Biochemist: Which surface of the target does this nanobody cover? The target is a TPM domain-containing protein from an unclassified Candidatus Omnitrophota bacterium, and both chains are numbered sequentially.

Target: MVKYLDKNSEAEVTAAIRRAEHKTSGEIRVHLRRKCKGDVFEAARKIFHKLRMHKTKHRNAVLIYVALDSRQFAVLGDRGIHEKVGDLFWKETRDKMKSLFSQARVKEAIVAGVMDAGEKLKYYFPTEKADKNELSDTITAD

Starting nanobody: EVQLVESGGGLVQAGGSLRLSCVASGITLSNSYMAWYRQPPGNERDWVATIGVDYINYADSVKGRFTVSRDNAKNTLYLQMNSLEPEDTATYYCWDYRRDIWGQGTLVTVSS

The two are predicted to dock like this:
Amino acid sequence: MVKYLDKNSEAEVTAAIRRAEHKTSGEIRVHLRRKCKGDVFEAARKIFHKLRMHKTKHRNAVLIYVALDSRQFAVLGDRGIHEKVGDLFWKETRDKMKSLFSQARVKEAIVAGVMDAGEKLKYYFPTEKADKNELSDTITAD
Amino acid sequence: EVQLVESGGGLVQAGGSLRLSCVASGITLSNSYMAWYRQPPGNERDWVATIGVDYINYADSVKGRFTVSRDNAKNTLYLQMNSLEPEDTATYYCWDYRRDIWGQGTLVTVSS
Repeated sequence: MVKYLDKNSEAEVTAAIRRAEHKTSGEIRVHLRRKCKGDVFEAARKIFHKLRMHKTKHRNAVLIYVALDSRQFAVLGDRGIHEKVGDLFWKETRDKMKSLFSQARVKEAIVAGVMDAGEKLKYYFPTEKADKNELSDTITAD
Repeated sequence: EVQLVESGGGLVQAGGSLRLSCVASGITLSNSYMAWYRQPPGNERDWVATIGVDYINYADSVKGRFTVSRDNAKNTLYLQMNSLEPEDTATYYCWDYRRDIWGQGTLVTVSS
């Protein structure tokens, strides 16, 4: 059981990650924690590297980082994405998530972020033939 | 193609001020998430400050003394450093979140 999500919510997020990754060669991960001290982007960057997400062949992984009690989150894409896209690429994704978080709809916010990231990545990084079955941890927590 | 170039470092006495610049080419800074980091001699790179579209944050050690800003007309990120302490001695780097690129750094030495 992943911390901070009940079993049904965990299953919905996992299924959303698998659906989103089916559309793209990019890898999407969710990291949950209770609190974020300091800067949310620096915290997300540290987790991104700890999870070795910068080690994908296309540098196109995306981390959705959520600090539940601090009420902060970040969407962090790798260099391969940002070399192809404009400055405001993730703004719409963050706005959707922020709206749902403000309604205390935590699981829905995470699912929306995951699905929106998948759709955005699909355009630039479409699925490669024989791409993976994701069996590893898609949600992490500390 | 995309480059970040820091400048404005130097030797300054404790209590003094410096303003660092990071000039970007090949990207537009007006809507980018950018950060300042510093690497004290013999140590790892430490986060200093982040600036984004509607976001500014500082490390606790510099809060109240350092101010990050940008000038969109000059495509330049700034770090205003006031009330400098010897512990602020480091090579300062700007970093672009979107491209995951670093400048070459500018050395700040704060003498006691």

Structural biologist: It covers a helix running through the target's Val40, Phe41, Glu42 and Arg45, the neighboring Asp39 and Leu76, and a second patch from His82 to Leu88. That surface mixes greasy side chains with acidic ones, notably Asp39, Glu42 and Asp87. The binder reaches it with all three CDRs and some framework. Structures and binding changes alike are computed here; nothing has been measured.

Biochemist: The starting design is the baseline, then. In CDR1, Tyr33 packs against the target's Phe41; in CDR2, Asn57 lies loosely by Gly38 and Asp39. How do you classify p.Tyr33Phe/p.Asn57Lys: affinity-enhancing, affinity-reducing or neutral?

Structural biologist: Affinity-reducing, by prediction, so the baseline stays. The mutant has no reliably modelled complex, so its new contacts can't be read. A lysine near Asp39 sounds favorable on charge, so the contacts leave the result unexplained, and the two swaps can't be separated.

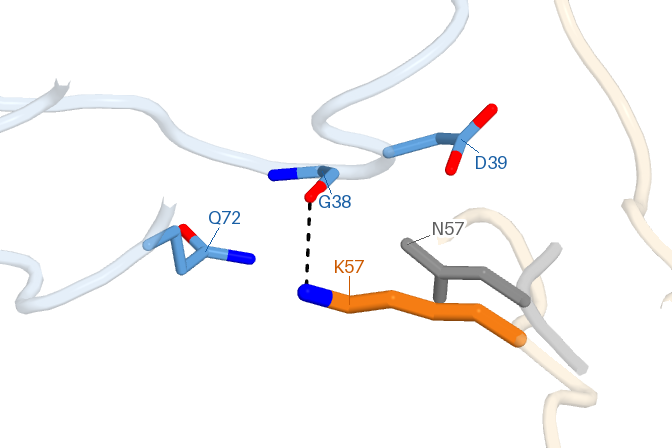
Close-up of p.Asn57Lys, with the old side chain in gray, the new one in orange and the target's Gly38, Asp39 and Gln72 in blue. These views use one predicted model apiece and draw its polar contacts as dashes; the text counts only contacts that most of the models share.

Biochemist: Now CDR3. Arg98 forms a salt bridge with the target's Asp87, bonds to the backbone of Val85, and packs on His82, Gly86 and Asp87. What does p.Arg98Tyr do to binding?

Structural biologist: It is predicted to strengthen it, and Tyr98 joins the baseline. The salt bridge goes, but Tyr98 packs on His82 and hydrogen-bonds to Asp87. Nearby, the binder's Asn31 gains hydrogen bonds to the backbone of Val85 and Asp87 and packs on Gly86. A likely reason is that tyrosine offers an aromatic face to His82 while keeping a polar link to Asp87.

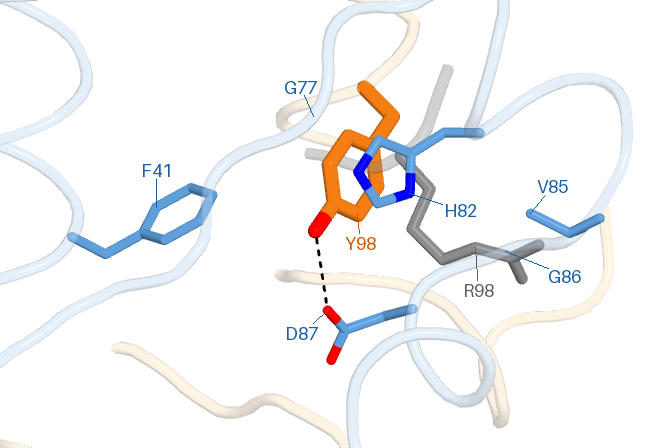
Close-up of p.Arg98Tyr with the target's Phe41, Gly77, His82, Val85, Gly86 and Asp87.

Biochemist: Val53 in CDR2 packs on the target's Asp87 and Leu88. Does p.Val53Phe raise binding?

Structural biologist: It doesn't; the prediction is that it lowers it, and the baseline stands. Phe53 still packs on Leu88 but trades Asp87 for Lys91. Elsewhere, Tyr33 picks up a hydrogen bond to Arg94, while Asn31 loses its bonds to the backbone of Val85, Asp87 and Leu88, gaining only one from its own backbone to His82. The larger ring probably disturbs the fit around Asn31.

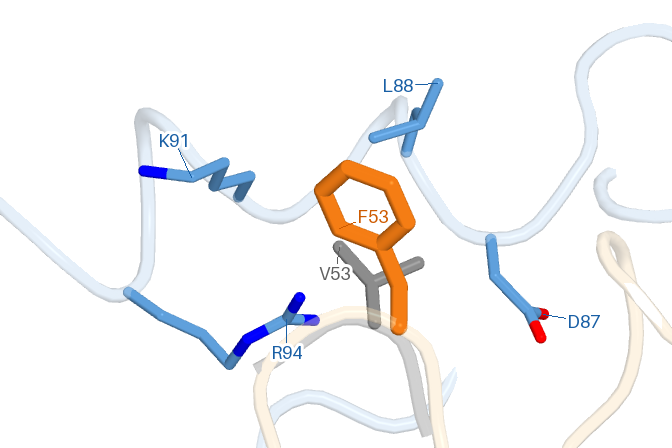
Close-up of p.Val53Phe with the target's Asp87, Leu88, Lys91 and Arg94.

Biochemist: Also in CDR2, Tyr55 hydrogen-bonds to the target's Asp39 and packs on Asp39 and Val40. Tyr33 now packs on Phe41 and Asp87. Does p.Tyr33Phe/p.Tyr55Arg weaken binding?

Structural biologist: Yes, by a large predicted margin, and the baseline is unchanged. No dependable complex is modelled, so neither new side chain can be placed. Arginine could in principle pair with Asp39, but it gives up tyrosine's aromatic ring, which may matter more here. The pairing leaves the blame undivided.

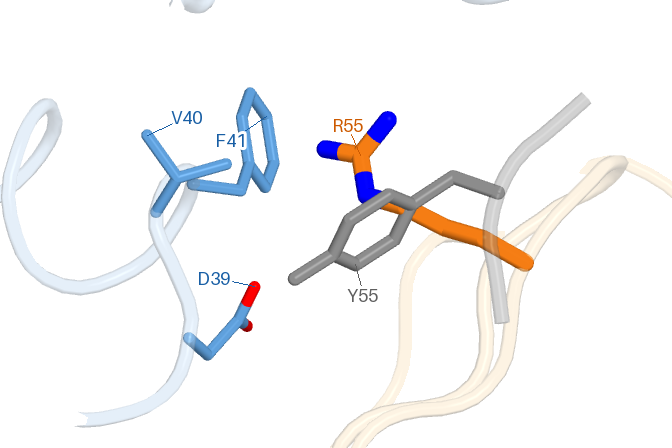
Close-up of p.Tyr55Arg with the target's Asp39, Val40 and Phe41.

Biochemist: Take position 55 by itself, with the same tyrosine contacts at stake. How do you classify p.Tyr55Val: affinity-enhancing, affinity-reducing or neutral?

Structural biologist: Strongly affinity-reducing, as predicted, so Tyr55 remains in the baseline. Once more the model gives no trustworthy pose. This swap stands alone, so the drop belongs to position 55. Valine has neither the ring nor the hydroxyl, and can't hydrogen-bond to Asp39 through its side chain.

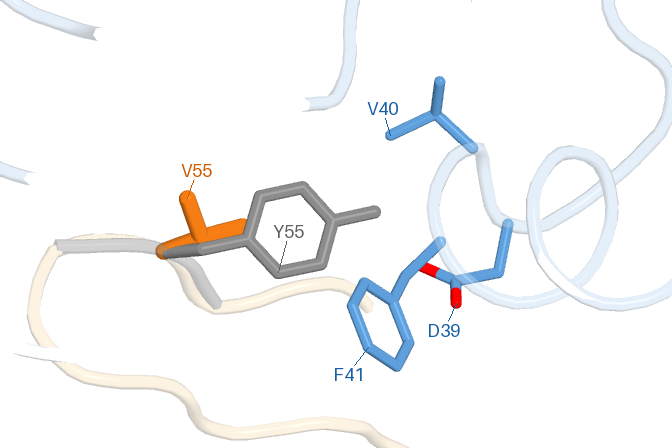
Close-up of p.Tyr55Val, laid onto the earlier design's pose, with the target's Asp39, Val40 and Phe41.

Biochemist: And an aromatic replacement for Tyr55, again with the change in CDR1? What does p.Tyr33Phe/p.Tyr55Trp do to binding?

Structural biologist: It weakens it greatly, according to the prediction, and the baseline holds. There is no confident complex to read here either. Tryptophan keeps aromatic character but is bulkier and has no hydroxyl, so a ring alone may not be enough. Phe33 is present too, so that inference stays tentative.

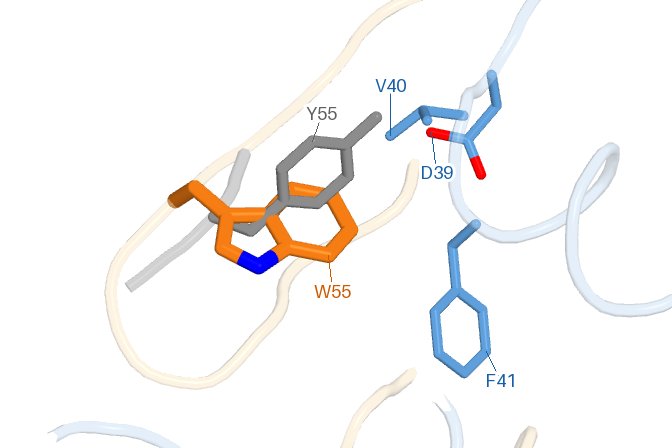
Close-up of p.Tyr55Trp, laid onto the earlier design's pose, with the target's Asp39, Val40 and Phe41.

Biochemist: Back to Asn31 in CDR1. Its side chain hydrogen-bonds to the backbone of the target's Val85, Asp87 and Leu88, its own backbone bonds to that of Asp87, and it packs on Gly86 and Leu88. Does p.Asn31Ile raise binding?

Structural biologist: It doesn't; predicted binding falls, and Asn31 stays in the baseline. Ile31 only grazes His82 and Asp87. Isoleucine's side chain can't hydrogen-bond, which plausibly accounts for the loss on a stretch of exposed backbone.

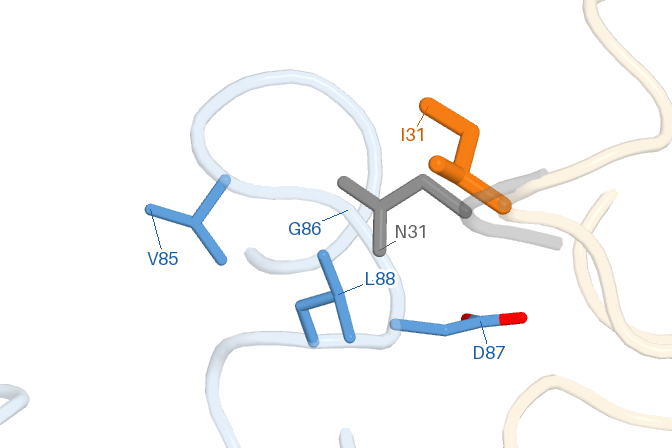
Close-up of p.Asn31Ile with the target's Val85, Gly86, Asp87 and Leu88.

Biochemist: Val53 again, sitting against the target's Asp87 and Leu88, this time with a more modest increase in size. Does p.Val53Leu weaken binding?

Structural biologist: Yes, it is predicted to, and the baseline keeps valine. Leu53 packs on the same two residues, and Trp47 gains packing on Gly38. But Asn31 loses its hydrogen bond to the backbone of Val85, its backbone pairing with Asp87 and its packing on Gly86. Even a little extra bulk seems to upset this neighborhood.

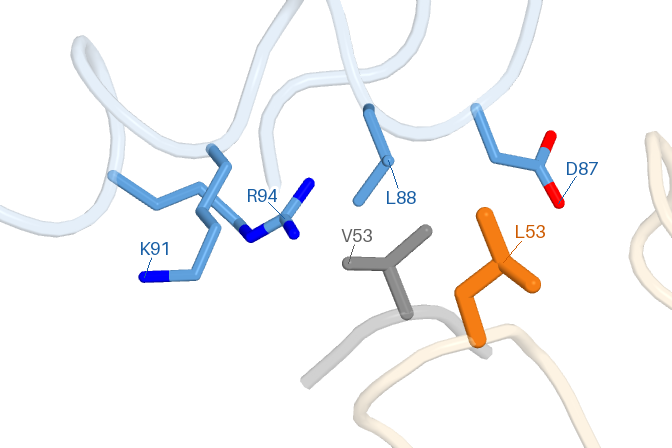
Close-up of p.Val53Leu with the target's Asp87, Leu88, Lys91 and Arg94.

Biochemist: Next, a pair spanning CDR1 and CDR3. Tyr33 packs on the target's Phe41 and Asp87, while the binder's Asp100 makes no steady contact. How do you classify p.Tyr33Phe/p.Asp100Gln: affinity-enhancing, affinity-reducing or neutral?

Structural biologist: Affinity-enhancing, with a large predicted gain, so both swaps enter the baseline beside Tyr98. The pose shifts. Phe33 packs on Phe41 and Arg94, and Gln100 hydrogen-bonds to Arg59 and Asp78. Tyr37 and Trp47 gain packing on Glu42, and Tyr37 bonds to Arg45, while Asn31 loses several contacts around Val85 to Asp87. Glutamine is neutral and polar, so it can plausibly serve both a basic and an acidic partner. How much each swap contributes is unresolved.

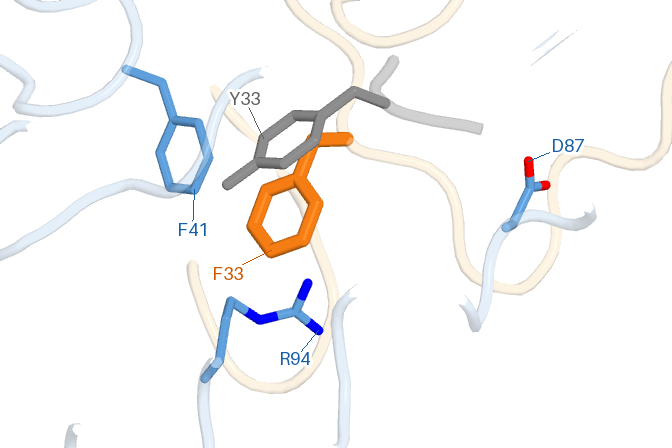
Close-up of p.Tyr33Phe with the target's Phe41, Asp87 and Arg94.

Biochemist: In this new baseline, Arg99 of CDR3 forms a salt bridge with the target's Asp87, and Ser32 of CDR1 makes only slight contact with the same residue. What does p.Ser32Ala/p.Arg99Tyr do to binding?

Structural biologist: It weakens it severely, in the prediction, and neither swap is kept. Tyr99 packs on His82 and hydrogen-bonds to its backbone, but the salt bridge is gone, and Gln100 loses Arg59. Ala32 touches Asp87 as lightly as serine did. Losing the positive charge opposite Asp87 is the likeliest cause, though the swaps came together.

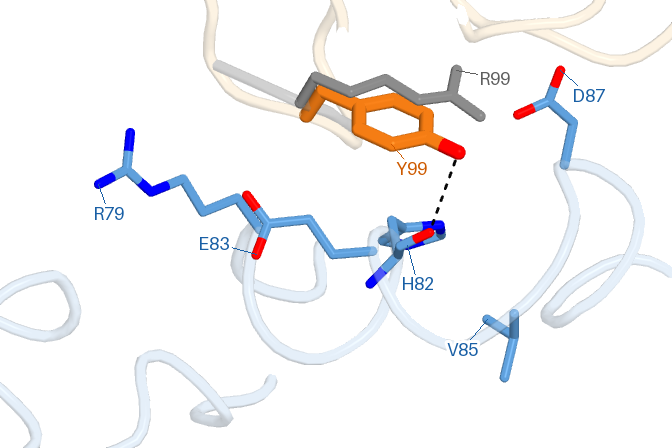
Close-up of p.Arg99Tyr with the target's Arg79, His82, Glu83, Val85 and Asp87.

Biochemist: Two neighbors in CDR3, then. Tyr98 packs on the target's His82, Asp87 and Trp90 and hydrogen-bonds to Arg94; Arg99 holds its salt bridge to Asp87. Does p.Tyr98Leu/p.Arg99Leu raise binding?

Structural biologist: It doesn't; it is predicted to lower it sharply, and the baseline stays put. Leu98 keeps His82 and Asp87 but loses Trp90 and Arg94. Leu99 packs on His82 without the salt bridge. Gln100 drops Arg59 and Asp78 for a bond to the backbone of Gly77. Leucine can't replace either side chain's polar contacts, but the two losses can't be weighed separately.

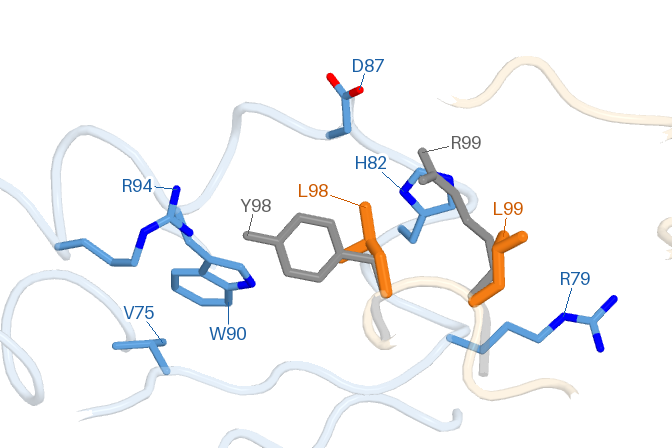
Close-up of p.Tyr98Leu/p.Arg99Leu with the target's Val75, Arg79, His82, Asp87, Trp90 and Arg94.

Biochemist: Tyr97, also in CDR3, packs on the target's Phe41, Glu42, Arg45 and Leu76 and hydrogen-bonds to the backbone of Glu42. Does p.Tyr97Met weaken binding?

Structural biologist: Yes, the prediction says so, and Tyr97 remains in the baseline. Met97 still packs on Phe41 and Leu76, but contact with Glu42 and Arg45 disappears, along with the hydrogen bond. Methionine suits the greasy part of the site, but probably can't satisfy its polar edge.

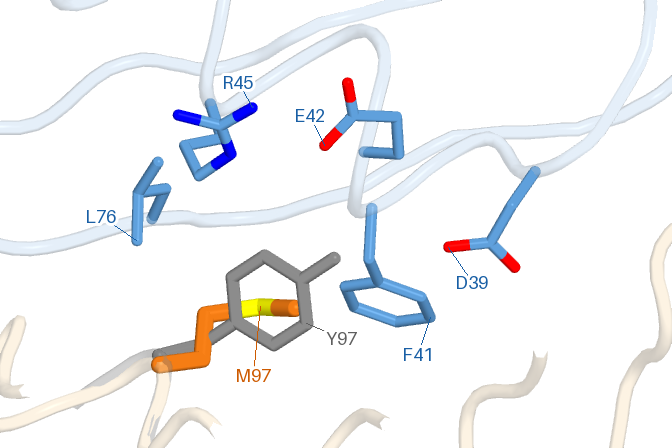
Close-up of p.Tyr97Met with the target's Asp39, Phe41, Glu42, Arg45 and Leu76.

Biochemist: Consider Tyr97 with those same contacts, together with Arg99 and its salt bridge to the target's Asp87. How do you classify p.Tyr97Leu/p.Arg99Ser: affinity-enhancing, affinity-reducing or neutral?

Structural biologist: Affinity-reducing, and heavily so in the prediction; the baseline doesn't move. Leu97 keeps only Phe41 and Leu76. Ser99 packs on His82 but carries no charge to pair with Asp87, and Gln100 loses both Arg59 and Asp78. Lost polar and charged contacts are a reasonable explanation, with the shares of the two swaps unknown.

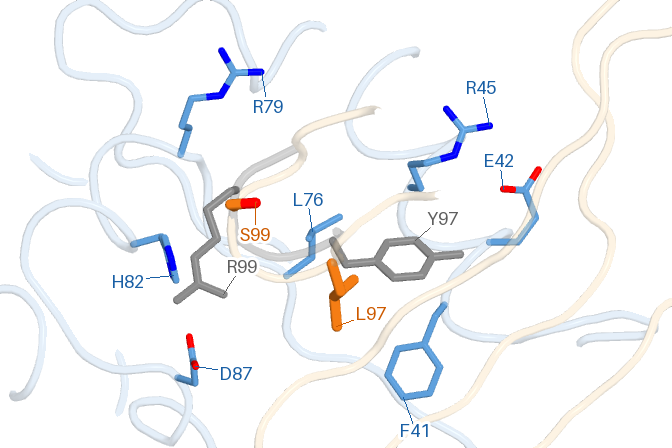
Close-up of p.Tyr97Leu/p.Arg99Ser with the target's Phe41, Glu42, Arg45, Leu76, Arg79, His82 and Asp87.

Biochemist: What about restoring the starting residue at position 98, where tyrosine now meets the target's His82, Asp87, Trp90 and Arg94? What does p.Tyr98Arg do to binding?

Structural biologist: It weakens it markedly, as modelled, so Tyr98 stays in the baseline. The mutant yields no pose firm enough to read. Arginine lacks the aromatic ring and would bring a positive charge toward Arg94, a plausible problem in the shifted pose.

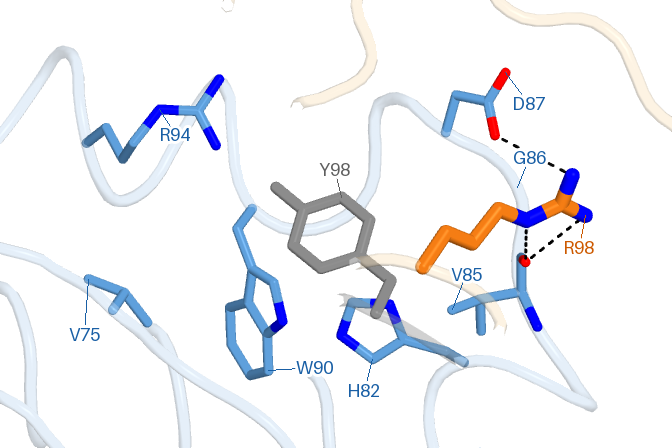
Close-up of p.Tyr98Arg with the target's Val75, His82, Val85, Gly86, Asp87, Trp90 and Arg94.

Biochemist: Two quiet CDR1 positions: Leu29 and Ser32 each make only light contact with the target's Asp87. Does p.Leu29Val/p.Ser32Thr raise binding?

Structural biologist: It doesn't; a large predicted drop follows, and the baseline is retained. Val29 loses its slight contact, and Thr32 keeps its own. Asn31 gains contacts with Gly86 and Asp87, but Phe33 loses Arg94, Thr50 its hydrogen bond to Asp39, and Tyr97 its bond to the backbone of Glu42. Such small swaps don't obviously explain so large a drop.

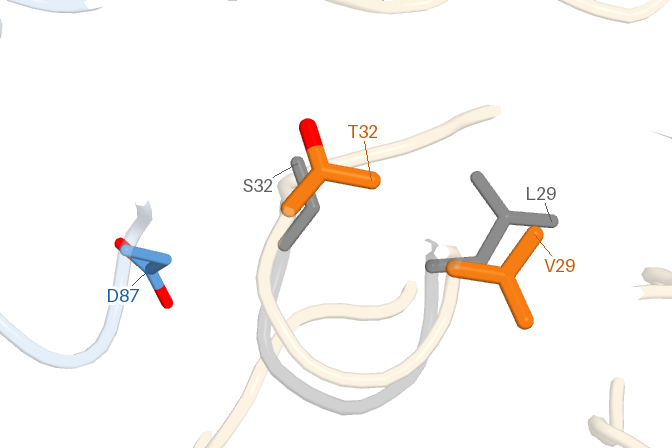
Close-up of p.Leu29Val/p.Ser32Thr with the target's Asp87.

Biochemist: Which design comes out best overall, and how does it differ from the start?

Structural biologist: The one carrying p.Tyr33Phe/p.Arg98Tyr/p.Asp100Gln, predicted to bind far better than the starting design.

Final nanobody: EVQLVESGGGLVQAGGSLRLSCVASGITLSNSFMAWYRQPPGNERDWVATIGVDYINYADSVKGRFTVSRDNAKNTLYLQMNSLEPEDTATYYCWDYYRQIWGQGTLVTVSS

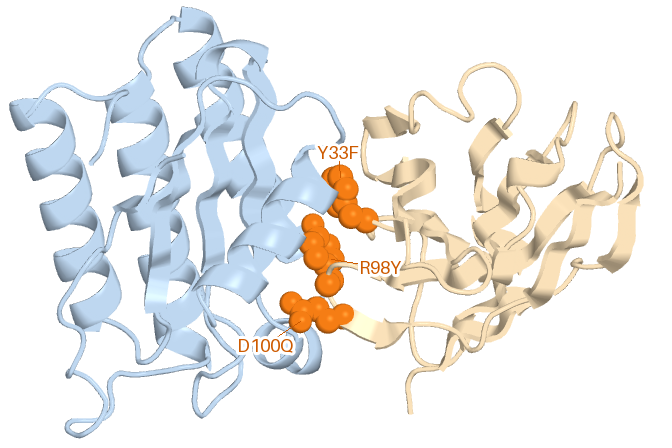
The whole final complex, with the target in pale blue, the binder in pale orange and the side chains that differ from the start as orange spheres.

Biochemist: So what does this target want from a binder?

Structural biologist: The predictions favor a tyrosine at 55, facing Asp39, Val40 and Phe41; valine alone costs a great deal, while arginine and tryptophan were tried only alongside Phe33. Tyrosine is also favored at 97, where ring and polar contact meet Phe41, Glu42, Arg45 and Leu76, and greasy replacements fall short. At 98, tyrosine beats arginine in both backgrounds, sitting against His82, Asp87 and Trp90 within reach of Arg94.

At 99, a positive charge facing Asp87 looks valuable, though every replacement there came with another swap. At 31, a small polar side chain suits the exposed backbone near Asp87, and isoleucine does not. At 53, valine is preferred to the bulkier leucine and phenylalanine.

Phe33 and Gln100 work well together, against Phe41 and Arg94 and against Arg59 and Asp78, but their separate merits are unknown. Tyr37, Trp47, Thr50 and Trp95 also line the modelled interface, untested. The things to avoid are extra bulk at 53, purely greasy side chains where polar contacts are needed, and the assumption that quiet positions such as 29 and 32 are free to change.